A nanobody against a Microscilla cytoplasmic membrane protein

The site on this target posed a problem of mixed chemistry. An exposed tryptophan lay among polar and charged side chains, many of them arginines, so a binder had to cover a greasy ring without stranding the neighbouring charges away from water. The target was a cytoplasmic membrane protein from Microscilla, possibly just one domain of it, and the binder was a 120-residue nanobody. All structures were computed, and each verdict came from a prediction of interface quality, with no affinity measured.

Target sequence: MVGCAPKTYTSLEEAMKHPEKVESLTLAWERLRVFPEEILQMKNLQRLNLKNNQLRSLPAEIATLQKLERIDLSNNKFKTLPTGVDKLPKLERLQLMRNPIPKELRAAILKKLPNTAVNF

Starting nanobody: QVQLQESGGGLVQAGGSLRLSCAASGSIDSNYVLGWYRQAPGKEREQVAGIKANGRAQYADSVKGRFTISRDNDTVYLQMNSLKPEDTAVYYCAAEDIALFRDWGGNKYWGQGTQVTVSS

The predicted pose of the binder on its target:
């Protein structure tokens, strides 16, 4: 029998009631220009969807979220590999489609993430 | 499964207006973003506008101030004013479940498209 996927939180307000319980969060389509630092309190976070925002960077402290397995950063404003994602020991998937990352940087990014499926 | 049906396309002179609508059938919950994409001949499909169940909307820079997206439950509308020949394209309705982390690119449903032609 296939187990149920963990609950996905869709607002910071709900997630922050018990940040330790949050394993999956989506803040897609929120017009975010800056990474919400409250997310750093979600130490059990495995899946983070931030697609369709205006983010240009991640805080280096993203690396403290050591259970992260999947991050979607598609359709943001990143110009290179987001800071700290190469230090995430369990990162399996990283979506970077529709970011202004020059094509010549893609090989270098893949070298930094040898155990991660990266989509440009 | 979600099925989408667009209507409202057609031929219009530059400076004119059109209103597109898209009815979604099937189970649409509050985690779905409804939106419009367009594809001109020889170009890639591009995002035009999207709207969450709570009314938060986003627009491509090329249409801001001219296009308005709105949503009434499972029906999404695109009011297109001050149309330009550059807006000529097939317009596609889309529905995306932003809380679902199943597969790369597997969360979006598409309509069949409706042609919009803006003559100079």
């Amino acid at each position: 029998m296939v187990g149920c996927a963990p609950k996905t939180y869709t607002s910071l307000e709900e997630a922050m009631k018990h940040p330790e319980k949050v394993e999956s969060l989506t803040l897609a389509w929120e017009r975010l220009r800056v990474f919400p630092e409250e997310i750093l309190q979600m130490k059990n976070l495995q899946r983070l969807n931030l697609k369709n925002n205006q983010l240009r960077s991640l805080p280096a402290e993203i690396a403290t979220l050591q259970k992260l397995e999947r991050i979607d950063l598609s359709n943001n404003k990143f110009k290179t590999l987001p800071t700290g994602v190469d230090k995430l020991p369990k990162l399996e998937r990283l979506q970077l489609m529709r970011n202004p990352i020059p094509k010549e940087l893609r090989a270098a990014i893949l070298k930094k993430l040898p155990n991660t499926a990266v989509n440009f | 499964q979600v099925q989408l049906q667009e209507s409202g396309g057609g031929l219009v002179q530059a400076g004119g207006s059109l209103r597109l609508s898209c009815a979604a059938s099937g189970s649409i919950d509050s985690n779905y973003v409804l939106g419009w994409y367009r594809q001109a001949p020889g170009k890639e499909r591009e995002q035009v506008a999207g709207i969450k169940a709570n009314g938060r909307a986003q627009y491509a820079d090329s249409v801001k101030g001219r296009f308005t997206i709105s949503r009434d439950n499972d029906t999404v509308y695109l009011q297109m004013n001050s149309l330009k020949p550059e807006d000529t394209a097939v317009y596609y309705c889309a529905a995306e479940d932003i809380a679902l982390f199943r597969d790369w690119g597997g969360n979006k449903y598409w309509g069949q498209g409706t042609q919009v032609t803006v003559s100079s």

Residues were numbered sequentially along each chain, without an antibody numbering scheme. In the starting model, the nanobody's CDR1 and CDR2 loops and its framework residue Q47 gathered around target W29, with CDR2 extending to target E30 and R31. CDR3 lay across the target's strands, near T26, R47, N49, R70 and R93. A script chose the mutations, all in the binder, and each variant was built on and compared with the baseline, the best design up to that point.

Variant 1. V to I at position 33, in CDR1, underperformed in silico. The valine had packed against target W29, and the isoleucine did the same. Its extra carbon found no new partner and may have crowded an already close fit, although the contacts showed no clear cause. The starting design remained the baseline.

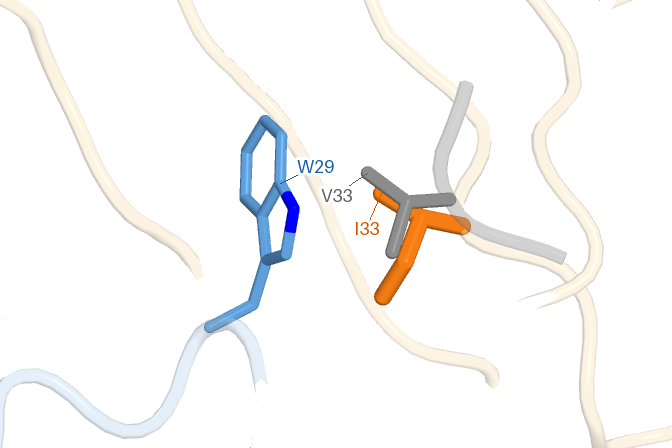
V to I at position 33 beside target W29, with the old side chain in gray, the new one in orange and target residues in blue. Dashes in these pictures mark polar contacts in a single prediction; only those that persist from model to model count as bonds in the text.

Variant 2. With F to E at position 101, in CDR3, the modelled interface deteriorated. The phenylalanine had rested on target R47, L48 and N49, and its backbone had hydrogen-bonded to target R70. The glutamate only packed against R70 and formed no salt bridge, despite the arginines nearby. Losing the broad ring probably outweighed any relief from binder R56 moving away from the like charge of target R31. F101 was kept.

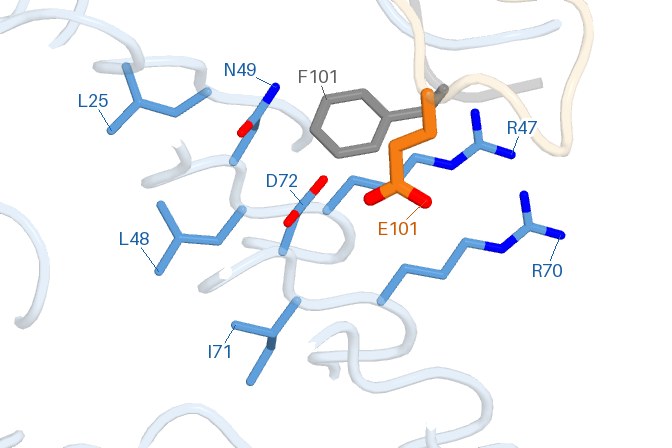
F to E at position 101, with target R47, L48, N49 and R70.

Variant 3. G to R at position 50, in CDR2, was far inferior by the score. The glycine had only grazed target W29, and with arginine the model could not place the binder reliably. A long, charged side chain may have been hard to accommodate beside the tryptophan ring. The mutation was dropped.

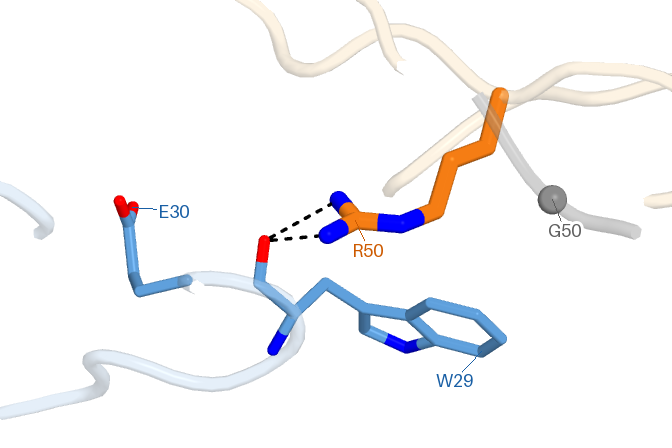
G to R at position 50, near target W29 and E30.

Variant 4. N to S at position 54 and R to I at position 56, both in CDR2, left the score about level. Neither residue at 54 held a lasting contact. R56 had packed on target E30 and R31, forming a salt bridge with the first while sitting near the like charge of the second. The isoleucine merely brushed these residues and target W29. Attraction and repulsion were lost together and may have cancelled. The baseline was unchanged.

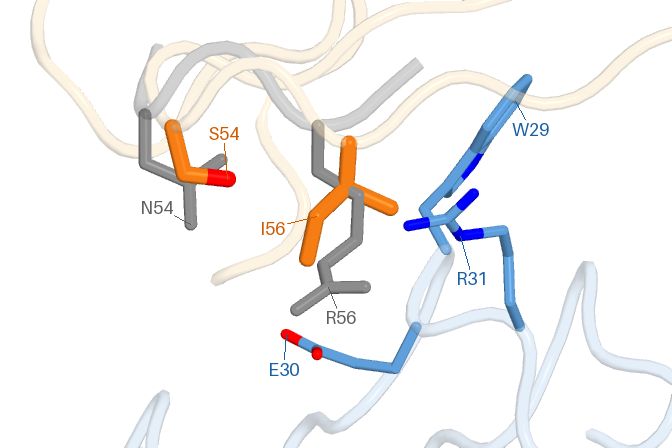
R to I at position 56 and N to S at position 54, with target W29, E30 and R31.

Variant 5. G to I at position 50 performed much like the baseline in silico. The isoleucine packed on target W29, which glycine had hardly reached, and binder I98 picked up target T26. However, binder Q58 lost its packing on W29 and its hydrogen bond to the backbone of target N52, while binder R56 stopped packing on target E30. Filling the space apparently traded one set of contacts for another, and G50 stayed.

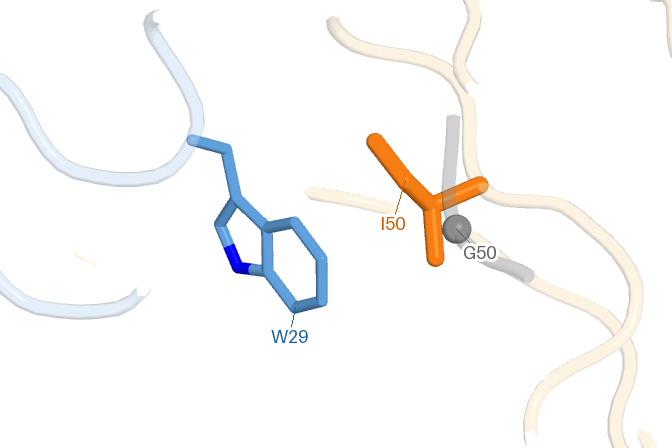
G to I at position 50, beside target W29.

Variant 6. E to R at position 96 with I to L at position 98, both in CDR3, made the nanobody much less likely to bind, by the model. E96 had formed a salt bridge with target K51. I98 had packed on target A28, with its backbone hydrogen-bonded to target T26 and N49. The variant had no dependable pose. Putting a positive charge opposite a lysine was a plausible cause, but the two mutations could not be separated, and both were discarded.

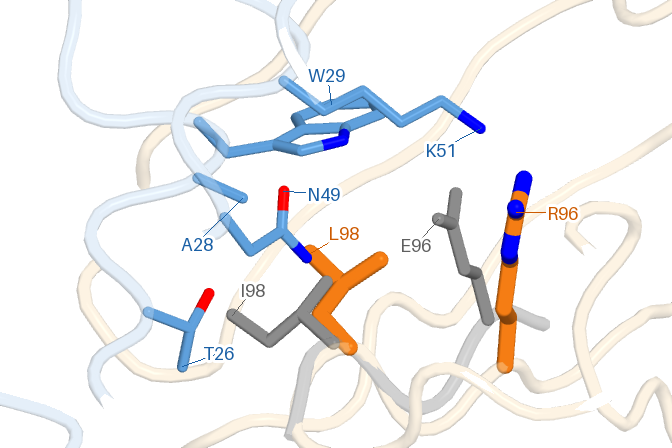
I to L at position 98 and E to R at position 96, with target T26, A28, N49 and K51.

Variant 7. E to K at position 96 and I to V at position 98 underperformed severely in silico. Again the model settled on no credible complex. The lysine reversed the charge that had paired with target K51, and the valine offered less surface to target A28. Either could have contributed, and neither was retained.

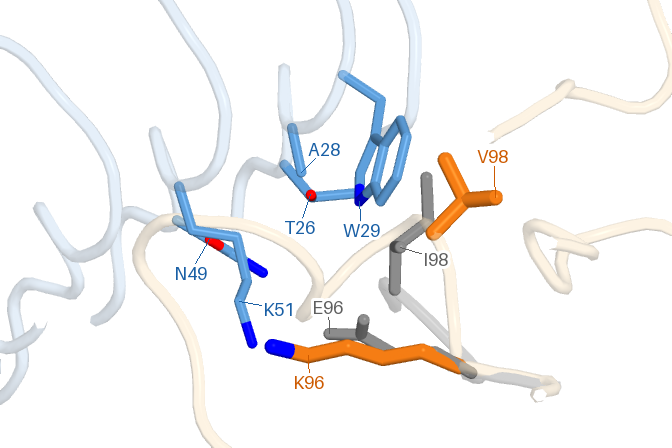
I to V at position 98 and E to K at position 96, laid onto the earlier design's pose, with target T26, A28, N49 and K51.

Variant 8. For V to L at position 33, the modelled interface deteriorated sharply. Valine's packing on target W29 gave way to an uncertain placement of the whole binder. Leucine is just as hydrophobic but longer and branched farther out. Together with variant 1, this suggested that the spot suited a compact side chain, and V33 remained.

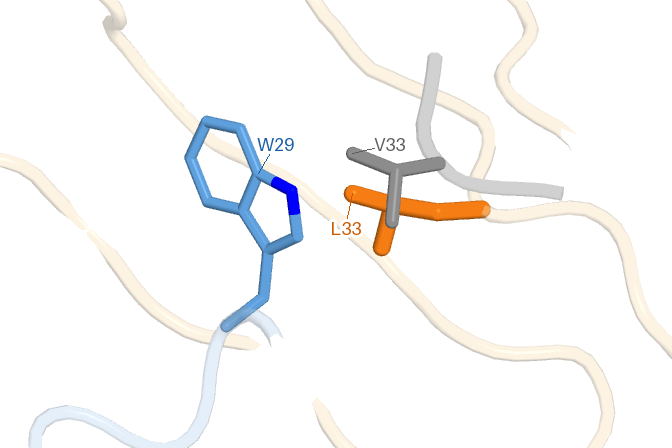
V to L at position 33, next to target W29.

Variant 9. R to G at position 56 combined with I to W at position 98 was greatly inferior by the score, and no trustworthy pose emerged. Glycine removed the side chain that had lain on target E30 and R31. Tryptophan added bulk where the binder's backbone came close enough to hydrogen-bond with target T26 and N49. Crowding there seemed plausible, though a more flexible CDR2 could also have mattered. Both mutations were dropped.

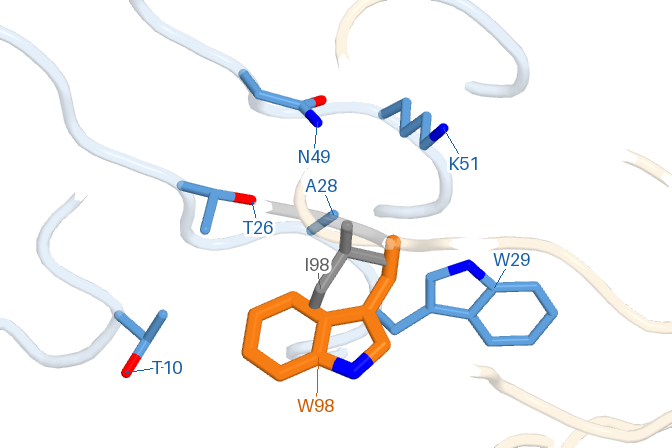
I to W at position 98, with target T26, A28 and N49 among its neighbours.

Variant 10. E to L at position 96 left the design far less likely to bind, by the model. The salt bridge to target K51 was no longer possible, and the binder could not be docked with confidence. Because this mutation stood alone and added no positive charge, it suggested that losing the glutamate could also have been enough to explain variants 6 and 7. E96 was kept.

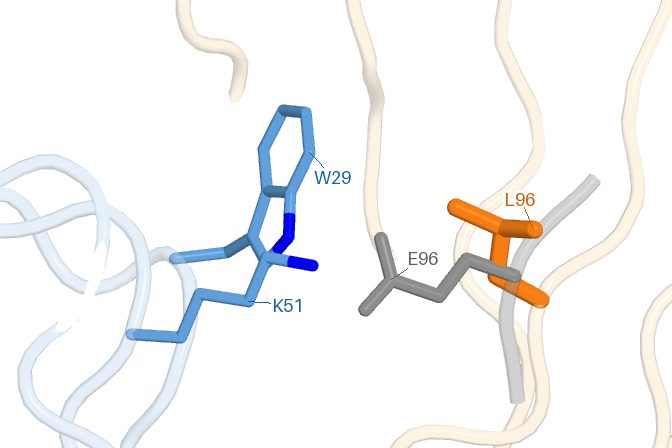
E to L at position 96, with target W29 and K51.

Variant 11. R to L at position 56 with W to Y at position 104, in CDR3, outperformed the baseline in silico. The leucine still packed on target E30 and R31, giving up the salt bridge but also the nearby like charge. W104 had lain against target R93 and Q95, whereas the tyrosine packed on target R47 and R70 and hydrogen-bonded to both. Either mutation could have helped, and the pair became the new baseline.

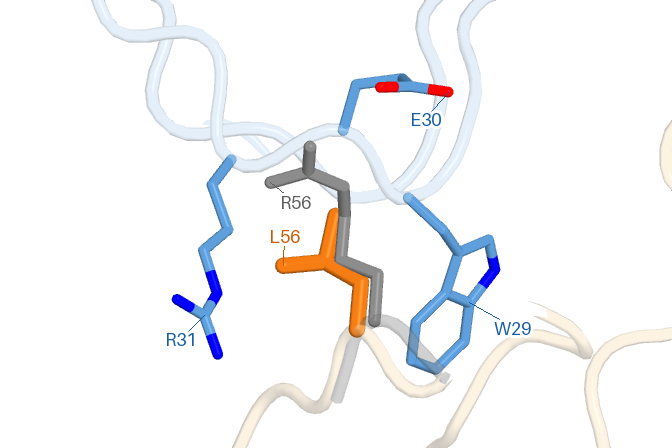
R to L at position 56, with target W29, E30 and R31.

Variant 12. With A to T at position 99, in CDR3, the modelled interface improved. Like the alanine, the threonine packed on target T8 and hydrogen-bonded to it through the backbone. The new contact came next door, where binder I98 now packed on target T26. Threonine's branched side chain may have steadied this stretch of the loop against the target. T99 was carried forward.

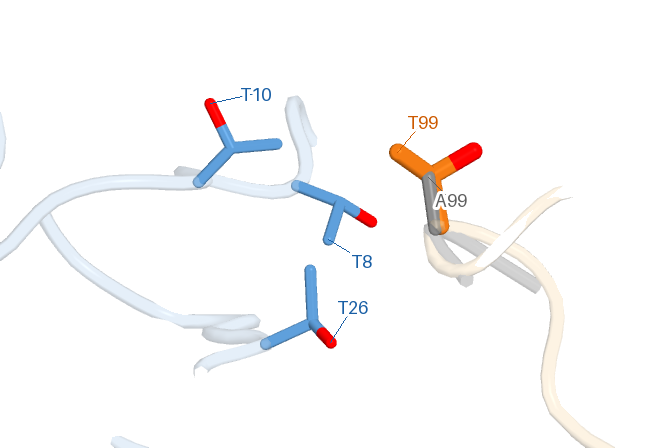
A to T at position 99, with target T8, T10 and T26.

Variant 13. N to E at position 31, in CDR1, and L to S at position 56 were together inferior by the score. Position 31 only skimmed target T10 with either side chain. The serine lost leucine's packing on target E30 and scarcely reached target R31. That lost cover was the visible difference, although an effect of the added charge could not be excluded. The baseline stood.

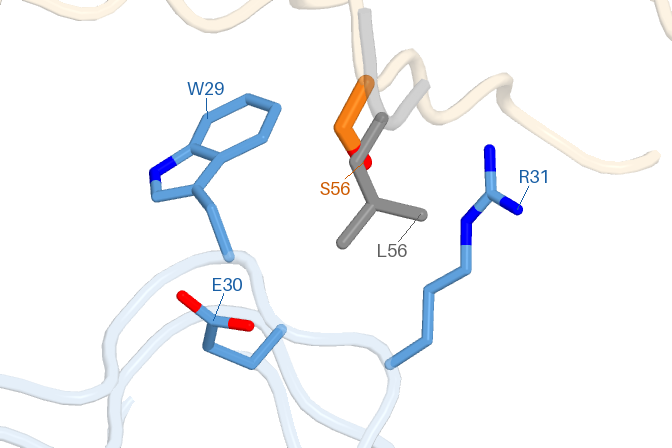
L to S at position 56, near target W29, E30 and R31.

Variant 14. L to K at position 56 with F to Y at position 101 was less likely to bind, by the model. The lysine kept the packing on target E30 and R31 and restored the salt bridge to E30, along with the like charge beside R31. The tyrosine packed only on target R70, losing phenylalanine's contacts with target R47, L48 and N49. Its hydroxyl may have displaced the ring, but the cost could not be assigned to one mutation. Neither was kept.

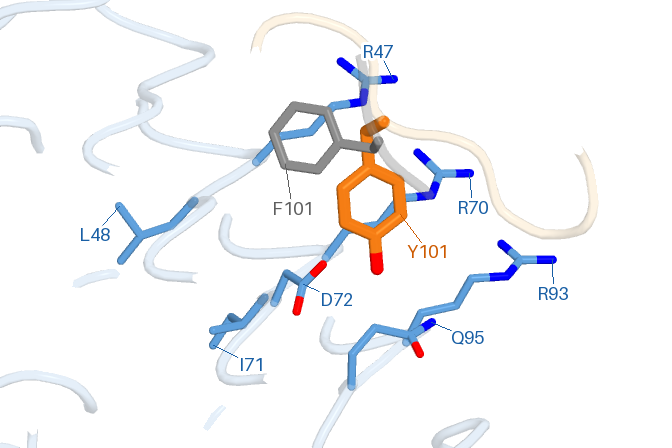
F to Y at position 101, with target R47, L48 and R70 among the surrounding residues.

Variant 15. N to S at position 54 with Y to E at position 104 proved superior by the score. Position 54 again had no stable partner. In the baseline model Y104 had only packed on target R70, while the glutamate formed salt bridges with target R47 and R70. Binder F101 gained packing on target R70 and I71, and binder E96 on target K51, though binder T99 lost its backbone hydrogen bond to target T8. Charge pairing was the likeliest explanation, but it was not tested alone. Both mutations entered the baseline.

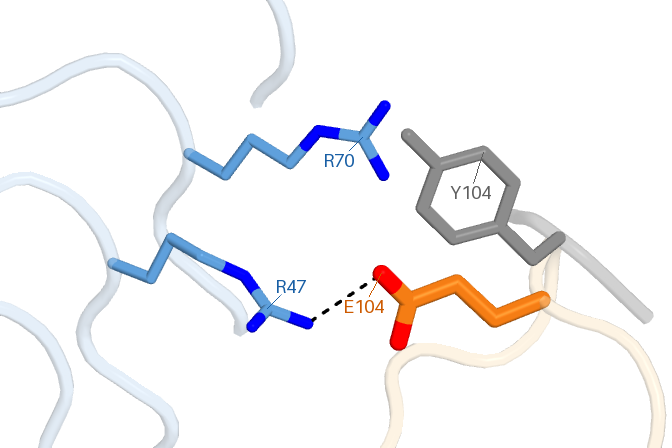
Y to E at position 104, with target R47 and R70.

Variant 16. After K to N at position 52 and Q to L at position 58, both in CDR2, the modelled interface deteriorated. K52 had packed on target W29, hydrogen-bonded to the backbone of target A28 and formed a salt bridge with target E30. The asparagine made only a hydrogen bond to the W29 backbone. L58 packed on target W29, R31 and N52 but lacked glutamine's hydrogen bond to the N52 backbone. Elsewhere, binder Q47 switched its hydrogen bond from target N52 to N75, and binder D103 stopped packing on target R93. The thinner polar network probably explained the result, and both mutations were rejected.

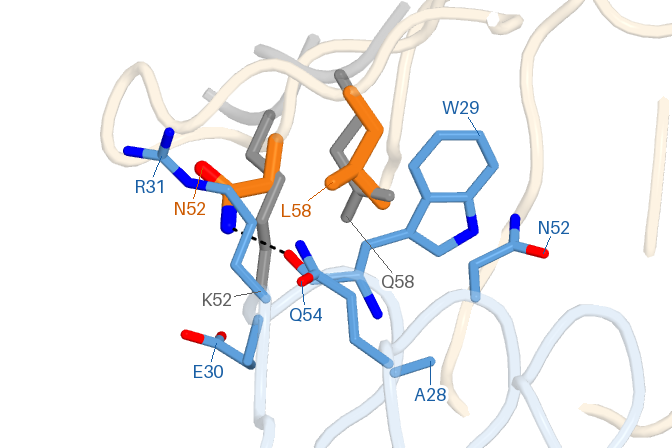
Q to L at position 58 and K to N at position 52, with target A28, W29, E30, R31 and N52.

Variant 17. V to L at position 33 with R to Y at position 102, in CDR3, underperformed by a wide margin in silico. This time the leucine could be modelled against target W29, but binder E96 lost its packing on target K51 and binder I98 its packing on target A28. R102 had lain along target Q95 and M97, while the tyrosine made only glancing contact with Q95. Since L33 had been costly alone in variant 8, the tyrosine's share was uncertain. The baseline held.

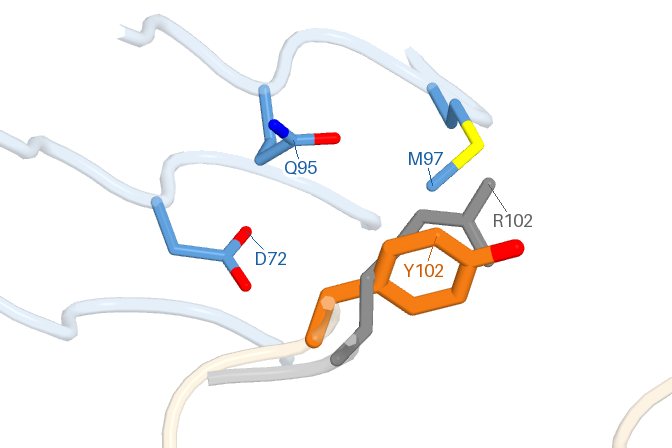
R to Y at position 102, with target D72, Q95 and M97.

Variant 18. N to L at position 31 and A to K at position 57, in CDR2, made binding much less likely, by the model. Position 31 still just grazed target T10, and the backbone at 57 still hydrogen-bonded to target R31. A lysine near that arginine might have been unfavorable, but the contacts did not explain so large a drop. Both mutations were set aside.

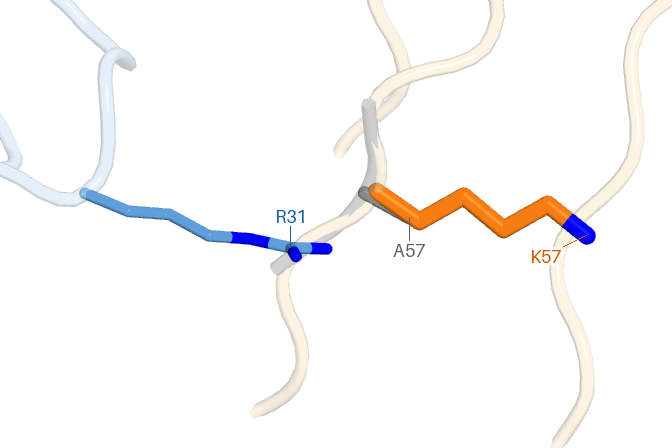
A to K at position 57, beside target R31.

Variant 19. L to V at position 56 with F to L at position 101 was inferior by the score. The shorter valine kept target R31 but no longer reached target E30. L101 retained target R47, N49 and R70 but lost I71 and D72, which the phenylalanine had also covered. Binder T99 regained its backbone hydrogen bond to target T8, apparently too little to offset the reduced packing. Neither mutation was adopted.

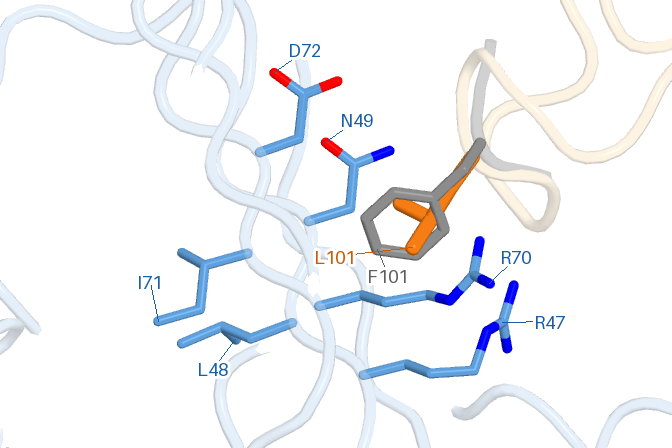
F to L at position 101, with target R47, N49, R70, I71 and D72.

The best design overall was variant 15. It differed from the start by N to S at position 54, R to L at position 56, A to T at position 99 and W to E at position 104. It far outperformed the starting nanobody in silico, and its interface was predicted with confidence.

Final nanobody: QVQLQESGGGLVQAGGSLRLSCAASGSIDSNYVLGWYRQAPGKEREQVAGIKASGLAQYADSVKGRFTISRDNDTVYLQMNSLKPEDTAVYYCAAEDITLFRDEGGNKYWGQGTQVTVSS

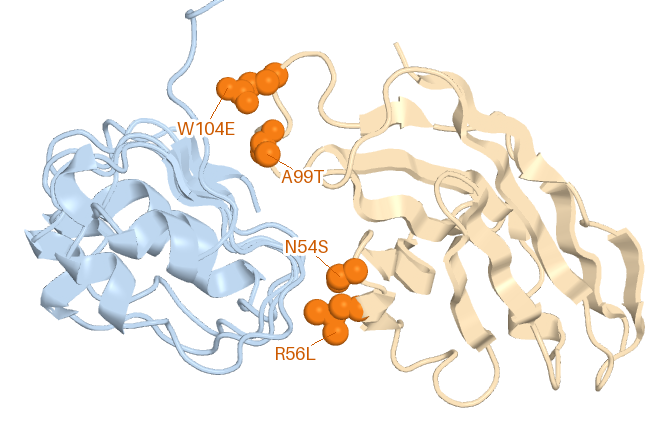
The whole final complex, with the target in pale blue, the binder in pale orange and the side chains that differ from the start as orange spheres.

For this target, the predictions favored close packing around W29 and acidic partners for its basic side chains. Binder V33, Q47, K52 and Q58 surrounded the tryptophan, with the last three also supplying polar contacts. Position 33 did best as a compact valine, while position 50 tolerated isoleucine without gain. Leucine at 56 covered target E30 and R31 without adding charge, although its effect was never isolated.

In CDR3, the predictions favored glutamate at 96 opposite target K51, and acidic residues at 103 and 104, where D103 paired with target R70 and R93 and E104 with target R47 and R70. Between them, they favored I98 against target T26 and A28, threonine at 99 against target T8, and phenylalanine at 101 spread across the strands. They argued against removing the charge at 96, enlarging 33, placing arginine at 50 or replacing F101, and, less directly, against altering I98 or giving up the polar contacts of K52 and Q58. Negative charge was favored where it could form a salt bridge, but it did not substitute for the aromatic ring at 101.